User: The target is (+)-neomenthol dehydrogenase.

Target sequence: MHRWGSKETVVVVTGGNRGIGFEICRQLAGHGVTVVLTSRDESVGVESAKVLQEGGLMEVACHQLDILDPSSINQFADWLKENYGGLDILVSF

Starting nanobody, numbered sequentially along its chain: QVQLVETGGGLVQAGGSLRLSCAASGNISSIAFMGWYRQAPGKQRELVAAIILRRITFYADSVQGRFTISRDNAKNAVYLQMNSLTPEDTAVYFCNAQRRRSVGAFGVEEYWGQGTQVTVSS

Here is the predicted structure of the unmutated complex.
């Protein structure tokens, strides 16, 4: 019994605002899963997510995340739980 | 717990091929990500290829068209077929797997293999 490959599946990508992280977000969202693009800088993350959304990938959300900052991690975890119920996959670099 | 066993590394001449294997065992029913990372001396670890949600494949631009990731459902294994190798592919290659935490918990459980050396001579 699997729920893989649906919009209910949530993938979080660290550093998704640039480079390989951005490309992973683009490719995953193109397959119809929910992608949460994260970045240390909130405004840069919002701009990156907007590029993907304007390209038709509406299942891309974004949130600030600094993996070295416990407060950022806790705020992100709370937001993720409230909005998506958690995550299924974490892609980190 | 999940155990990852890597095989297939070694020394090969430029233009050659290698096939890496990563077999997962243990509590594997909820693994939704398996992939290969590599780390060359003096460089950061980078994702090379992955199978996500048991079906979606990803390749880094540097290996697109030369490497193929595949899986064997019966063995719960993933393979990395590496063709047209160049010295720039020299690195320690690591298998990675993730499973979702149990009900009531958030986050993933991440597992790494010990790594296998791939050396491509000119």
């Amino acid at each position: 019994m699997h729920r893989w490959g649906s919009k209910e599946t949530v993938v979080v990508v660290t550093g998704g605002n640039r480079g390989i992280g951005f490309e992973i977000c683009r490719q995953l969202a193109g397959h119809g899963v929910t992608v949460v693009l994260t970045s240390r800088d909130e405004s840069v993350g919002v701009e990156s997510a907007k590029v993907l959304q304007e390209g038709g990938l509406m299942e891309v959300a974004c949130h600030q995340l600094d993996i070295l900052d416990p407060s950022s991690i806790n705020q992100f975890a709370d937001w993720l739980k409230e909005n998506y119920g958690g995550l299924d996959i974490l892609v980190s670099f | 717990q999940v155990q990852l066993v890597e095989t297939g590394g070694g020394l090969v001449q430029a233009g050659g091929s290698l096939r890496l294997s990563c077999a997962a065992s243990g509590n594997i029913s909820s693994i939704a990500f398996m992939g290969w990372y590599r780390q060359a001396p003096g460089k950061q670890r980078e994702l090379v290829a992955a199978i996500i949600l048991r079906r979606i494949t990803f390749y880094a631009d540097s290996v697109q068209g030369r490497f193929t990731i595949s899986r064997d459902n019966a063995k719960n294994a993933v393979y990395l077929q590496m063709n047209s190798l160049t010295p720039e592919d020299t690195a320690v290659y690591f298998c990675n797997a993730q499973r979702r935490r149990s009900v009531g918990a958030f986050g993933v459980e991440e597992y790494w293999g010990q790594g296998t050396q791939v050396t491509v001579s000119s």

Advisor: Every structure and binding outcome here is a computed prediction, not a measurement.

User: The binder's A32, in CDR1, rests against target W4 and I89. Is the target predicted to be bound less tightly after A32K?

Advisor: No, more tightly. K32 keeps target I89 and forms a salt bridge with D88, a charge pairing that probably outweighs the lost W4 contacts. This candidate becomes the running best.

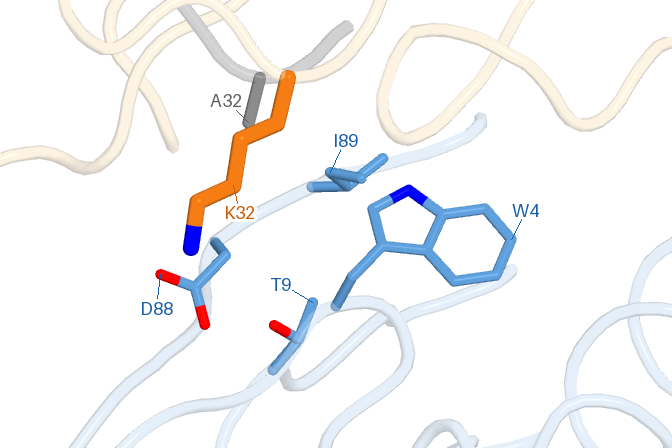
A32K beside target W4, T9, D88 and I89, with the old side chain gray, the new one orange and target residues blue. Throughout, dashed lines are the polar contacts of just the one model drawn; the discussion ignores those that don't recur across predictions.

User: In CDR2, I52 touches target L28, F58 touches I24, Q27 and L28, and Y59 grazes I20. Does I52V+F58I+Y59G improve or worsen predicted binding?

Advisor: It improves it. V52 and I58 keep those contacts, and G59's backbone hydrogen-bonds to target Q27. Smaller side chains may seat better against this helix, though no substitution can be credited alone. All three carry forward.

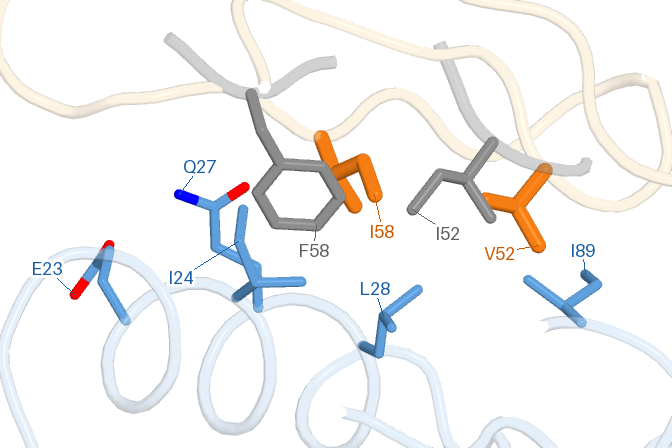
F58I and I52V near target E23, I24, Q27, L28 and I89.

User: V108, in CDR3, lies against target L87, I89 and L90. True or false: compared with the running best, V108I changes predicted binding very little.

Advisor: False; it deteriorates. I108 touches target L87 and D88 but loses I89 and L90, suggesting that the extra carbon fits poorly. V108 stays.

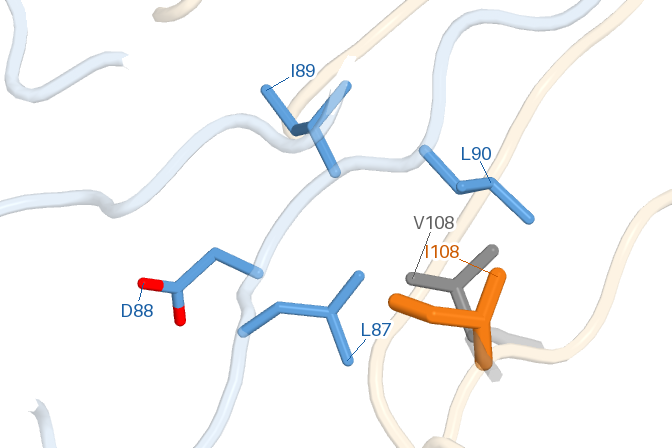
V108I near target L87, D88, I89 and L90.

User: F33 contacts target I89, while F106 covers I73, F76, A77 and L87. Is predicted binding diminished in the F33Y+F106L variant?

Advisor: Yes, greatly, so it is dropped. Y33 still meets target I89, but L106 finds no stable partner. Losing the ring's hydrophobic coverage could explain this, though Y33 may contribute.

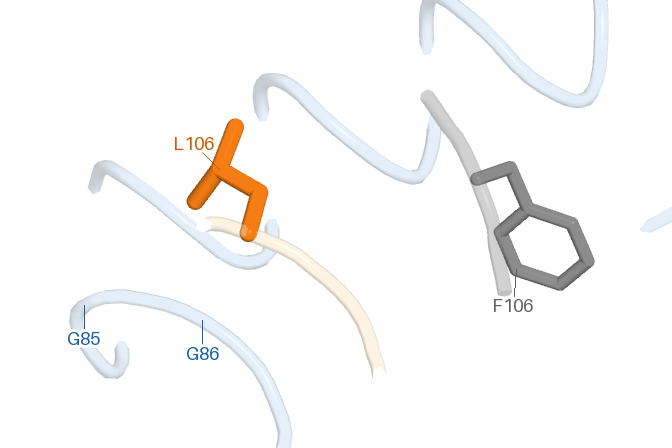
F106L near target G85 and G86, with the old binder overlaid on the new pose.

User: K32 touches target I89 and pairs with D88. Good or bad for predicted binding: K32N?

Advisor: Bad. Short, uncharged N32 only brushes target I89, and losing the salt bridge is the likely cost. K32 stays.

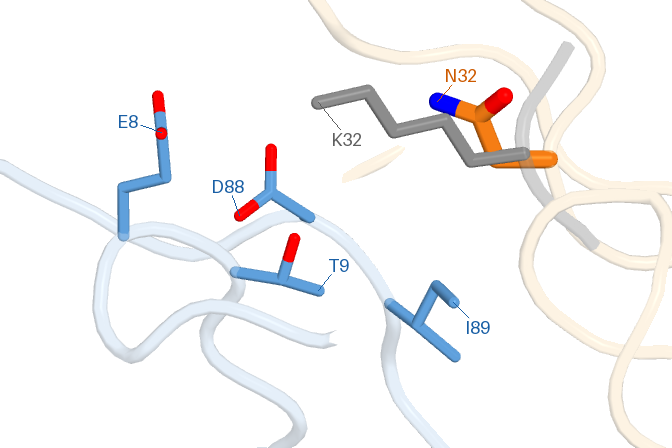
K32N near target E8, T9, D88 and I89.

User: R99 grazes target D88, G104 has no stable contact, and F106 covers its hydrophobic patch. Should we expect the target to be bound less tightly after R99K+G104Y+F106N?

Advisor: No, about equally tightly, in a shifted pose. K99 has no steady partner and N106 only skims target I73, but Y104 meets A77. The binder's R101 takes over R100's salt bridge to target D88, and S102 hydrogen-bonds to L87, backbone to backbone. These gains may offset the lost ring. The running best is unchanged.

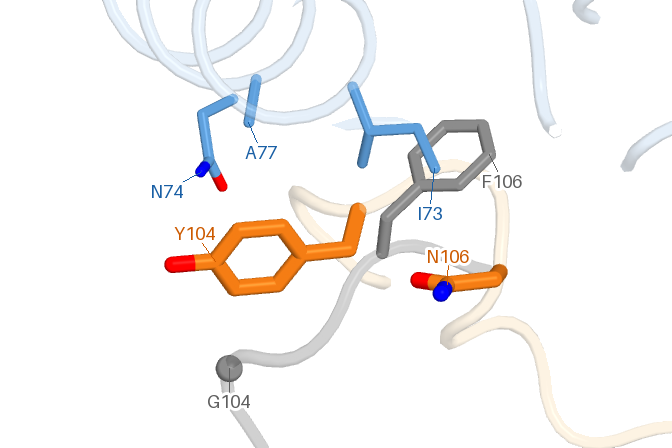
F106N and G104Y near target I73, N74 and A77, with the old binder overlaid on the new pose.

User: G59's backbone bonds to target Q27, G104 lacks a partner, and V108 touches L87, I89 and L90. Does G59Y+G104E+V108I improve or worsen modelled binding?

Advisor: It worsens it, and none is kept. Y59 preserves the backbone bond, E104 grazes target G86, and I108 again loses I89. V108I hurt alone, making it a plausible cause.

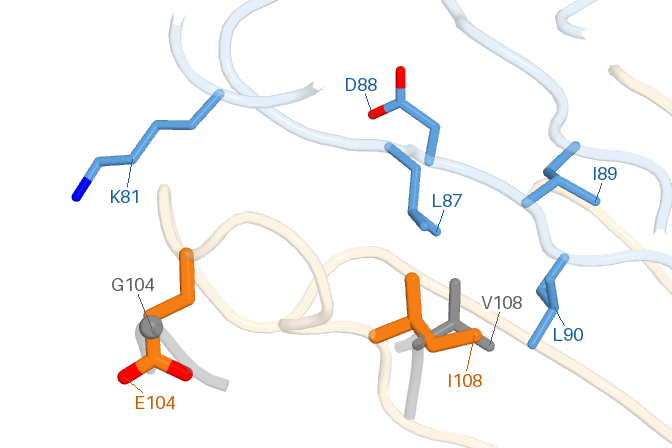
V108I and G104E near target K81, L87, D88, I89 and L90.

User: I56 touches target H31, Q98 hydrogen-bonds to L90's backbone, and G104 lacks a partner. True or false: I56Q+Q98W+G104W changes predicted binding very little.

Advisor: False; it deteriorates sharply, and the candidate is discarded. No reliable binding pose emerges, so contacts cannot explain the result, though tryptophan may be too bulky to replace Q98.

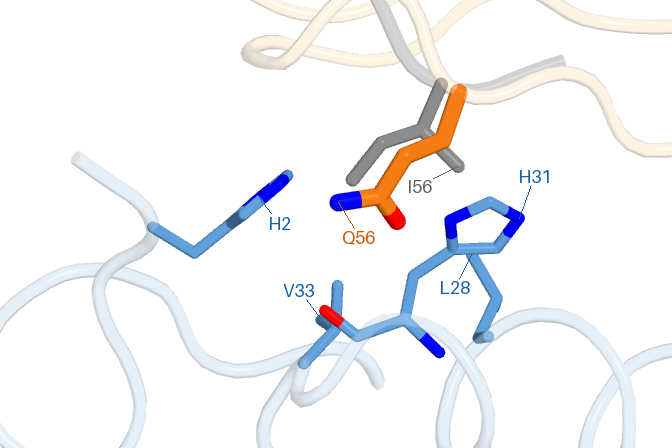
I56Q near target H2, L28, H31 and V33, with the variant overlaid on the earlier pose.

User: F33 sits against target I89, and A105 makes no lasting contact. Is expected binding diminished in the F33Y+A105P variant?

Advisor: Yes, greatly. Y33 keeps target I89 and P105 brushes A77, which the binder's F106 loses. Both F33Y candidates fare badly, hinting that a hydroxyl is unwelcome here, but proline could also distort CDR3. Neither substitution is kept.

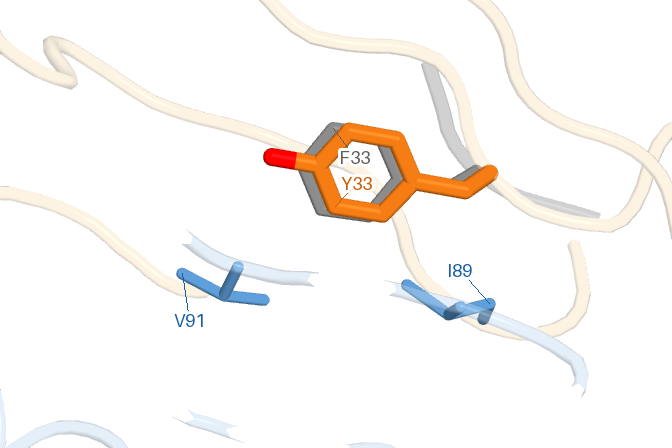
F33Y near target I89 and V91.

User: L53 leans on target T9, and G59's backbone bonds to Q27. Good or bad for predicted binding: L53D+G59K?

Advisor: Very good; this becomes the running best. D53 adds a hydrogen bond to target T9, K59 keeps the backbone bond, and V52 gains target I89. Aspartate probably suits threonine's hydroxyl better than leucine does, though K59 may share the credit.

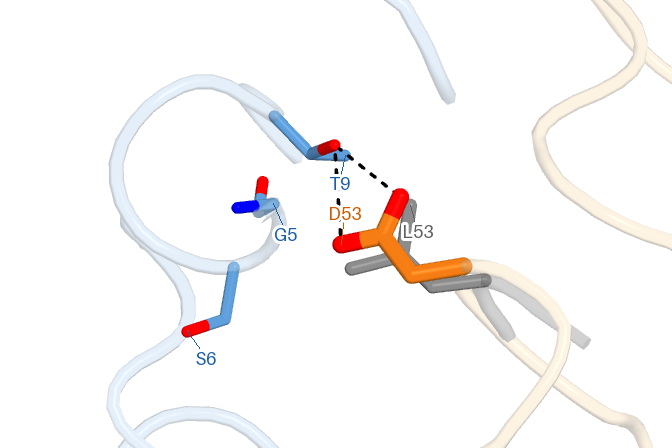
L53D near target G5, S6 and T9.

User: Q98, in CDR3, hydrogen-bonds to the backbone of target L90. Is the target predicted to be bound less tightly after Q98V?

Advisor: Yes, much less tightly. V98 only grazes target L90, and its side chain cannot hydrogen-bond, which probably removes an anchor on this strand. Q98 stays.

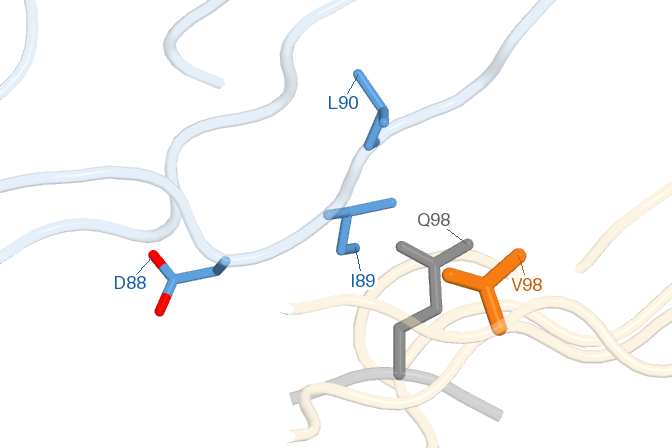
Q98V near target D88, I89 and L90.

User: K32 and D53 now both hydrogen-bond to target T9, K32 also touches D88 and I89, and Q98 bonds to L90. Does K32I+D53S+Q98Y improve or worsen predicted binding?

Advisor: It worsens it severely, leaving no trustworthy pose to inspect. Replacing three polar anchors together may be responsible, but their effects cannot be separated. All are rejected.

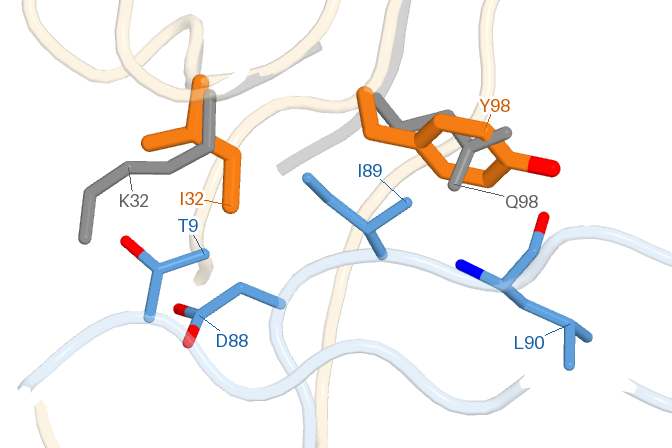
K32I and Q98Y near target T9, D88, I89 and L90, with the variant overlaid on the earlier pose.

User: F106 now spans target I73, F76, A77, L87 and L90. True or false: F106V changes modelled binding very little.

Advisor: False; it deteriorates. V106 reaches only target F76 and A77, and seems too small to cover the patch with nothing added to compensate. F106 stays.

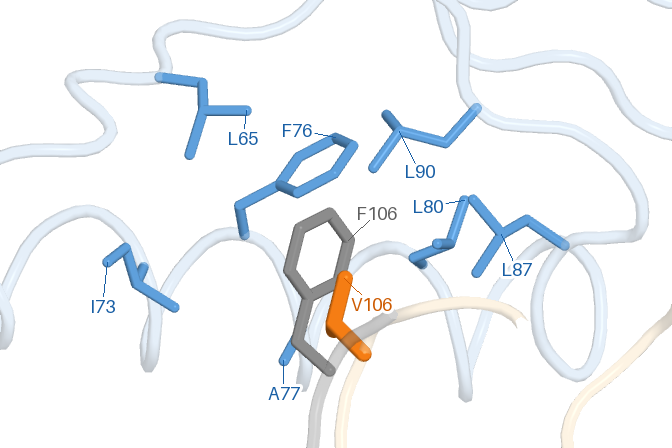
F106V near target L65, I73, F76, A77, L80, L87 and L90.

User: D53 bonds to target T9, and F106 spans that same patch. Is predicted binding diminished in the D53L+F106I variant?

Advisor: Yes, greatly, and it is dropped. L53 touches target T9 without a hydrogen bond, K32 loses its own bond there, and I106 retains only A77. Both the polar and hydrophobic losses probably matter.

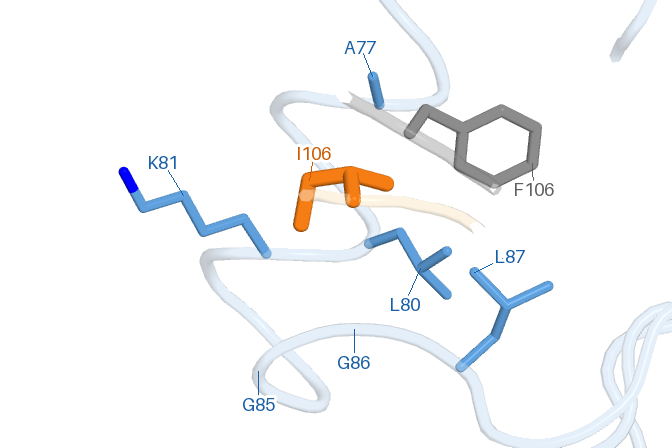
F106I near target A77, L80, K81, G85, G86 and L87, with the old binder overlaid on the new pose.

User: R100 lies along target G86, L87 and D88, hydrogen-bonding to G85's backbone and forming a salt bridge with D88. Good or bad for expected binding: R100Y?

Advisor: Very bad. Y100 merely touches target D88, while K32 loses its hold on T9 and D88. This acidic loop appears to want a long, positive partner. R100 stays.

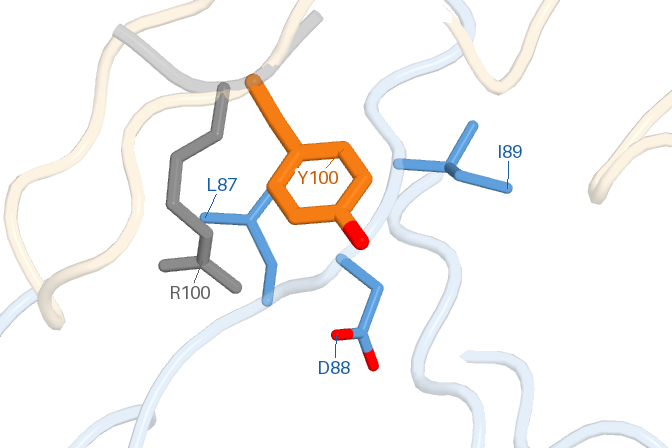
R100Y near target L87, D88 and I89, with the old binder overlaid on the new pose.

User: D53 bonds to target T9, R100 holds G85 and D88, and G107 grazes L87. Is the target predicted to be bound less tightly after D53T+R100K+G107N?

Advisor: Yes, much less tightly. K100 keeps the salt bridge but bonds to target L87's backbone instead of G85's, and N107 still only grazes L87. Neither T53 nor K32 hydrogen-bonds to target T9. Keeping the charge at 100 seems insufficient amid these changes, and none carries forward.

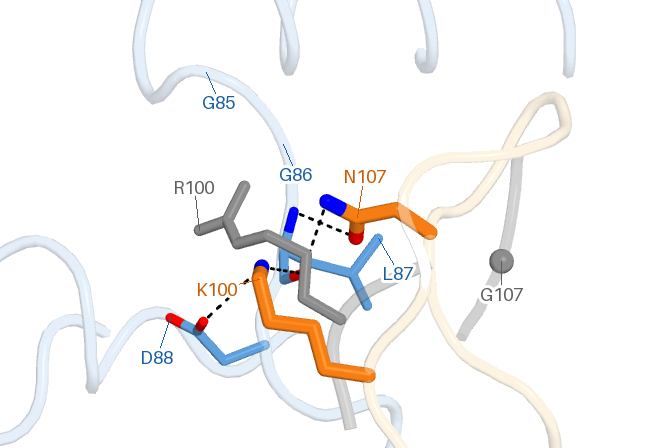
R100K and G107N near target G85, G86, L87 and D88.

User: F33 touches target I89, D53 bonds to T9, and F106 covers its patch. Does F33L+D53H+F106L improve or worsen predicted binding?

Advisor: It worsens it greatly. L33 keeps target I89 and H53 bonds to T9, but K32's bond there disappears and L106 reaches only I73 and F76. Thinner hydrophobic coverage probably contributes. The running best stands.

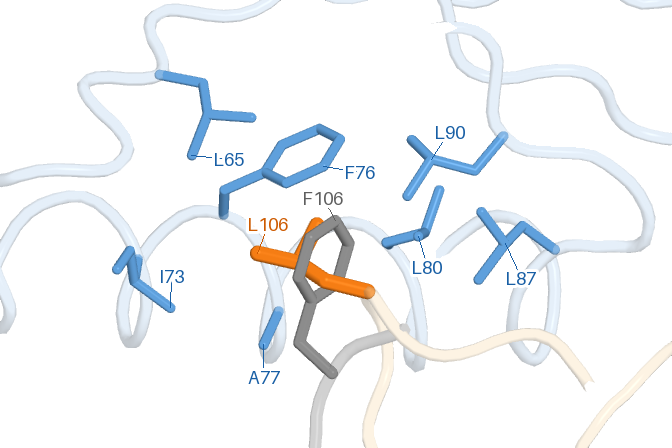
F106L near target L65, I73, F76, A77, L80, L87 and L90.

User: I58 rests on target I24, Q27 and L28. True or false: I58P changes predicted binding very little.

Advisor: False; it deteriorates. P58 loses target I24 while keeping the others, and proline may also strain the binder's backbone. I58 stays.

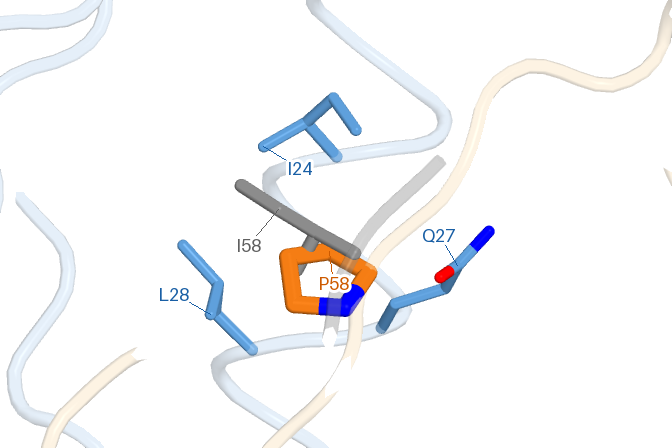
I58P near target I24, Q27 and L28.

User: Which design is best overall, and what does this target want?

Advisor: The best carries A32K+I52V+L53D+F58I+Y59K and is predicted to bind far better than the start, with a confidently modelled interface.

Its sequence is: QVQLVETGGGLVQAGGSLRLSCAASGNISSIKFMGWYRQAPGKQRELVAAIVDRRITIKADSVQGRFTISRDNAKNAVYLQMNSLTPEDTAVYFCNAQRRRSVGAFGVEEYWGQGTQVTVSS

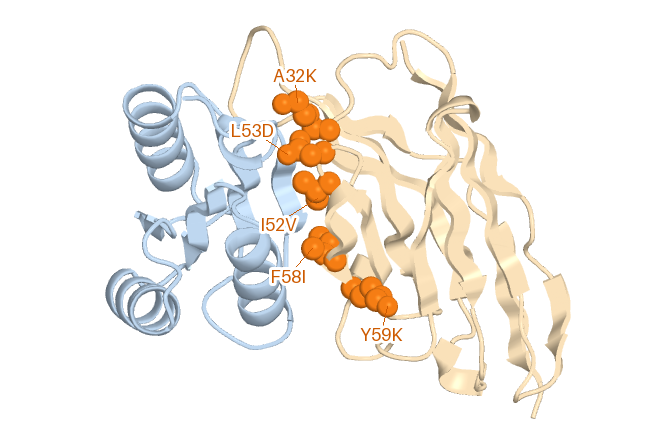
The whole final complex, with the target pale blue, the binder pale orange and side chains that differ from the start as orange spheres.

The predictions favor long, positive side chains at binder positions 32 and 100, beside target D88, and glutamine at 98 to hydrogen-bond with target L90's backbone. They favor aspartate at 53, joining K32 at target T9, although it was only introduced together with K59.

Around these polar anchors, they favor well-fitted hydrophobic residues: F106 across target I73, F76, A77, L87 and L90; V108 and F33 against target I89; and V52 and I58 along the helix bearing target L28. Position 59 bonds to target Q27 through its backbone, which several side chains allow.

They disfavor removing the charge at 32 or 100, replacing Q98, enlarging V108, proline at 58 and, less certainly, tyrosine at 33. Shrinking F106 is best avoided too, since it is tolerated only in a shifted pose with new contacts elsewhere.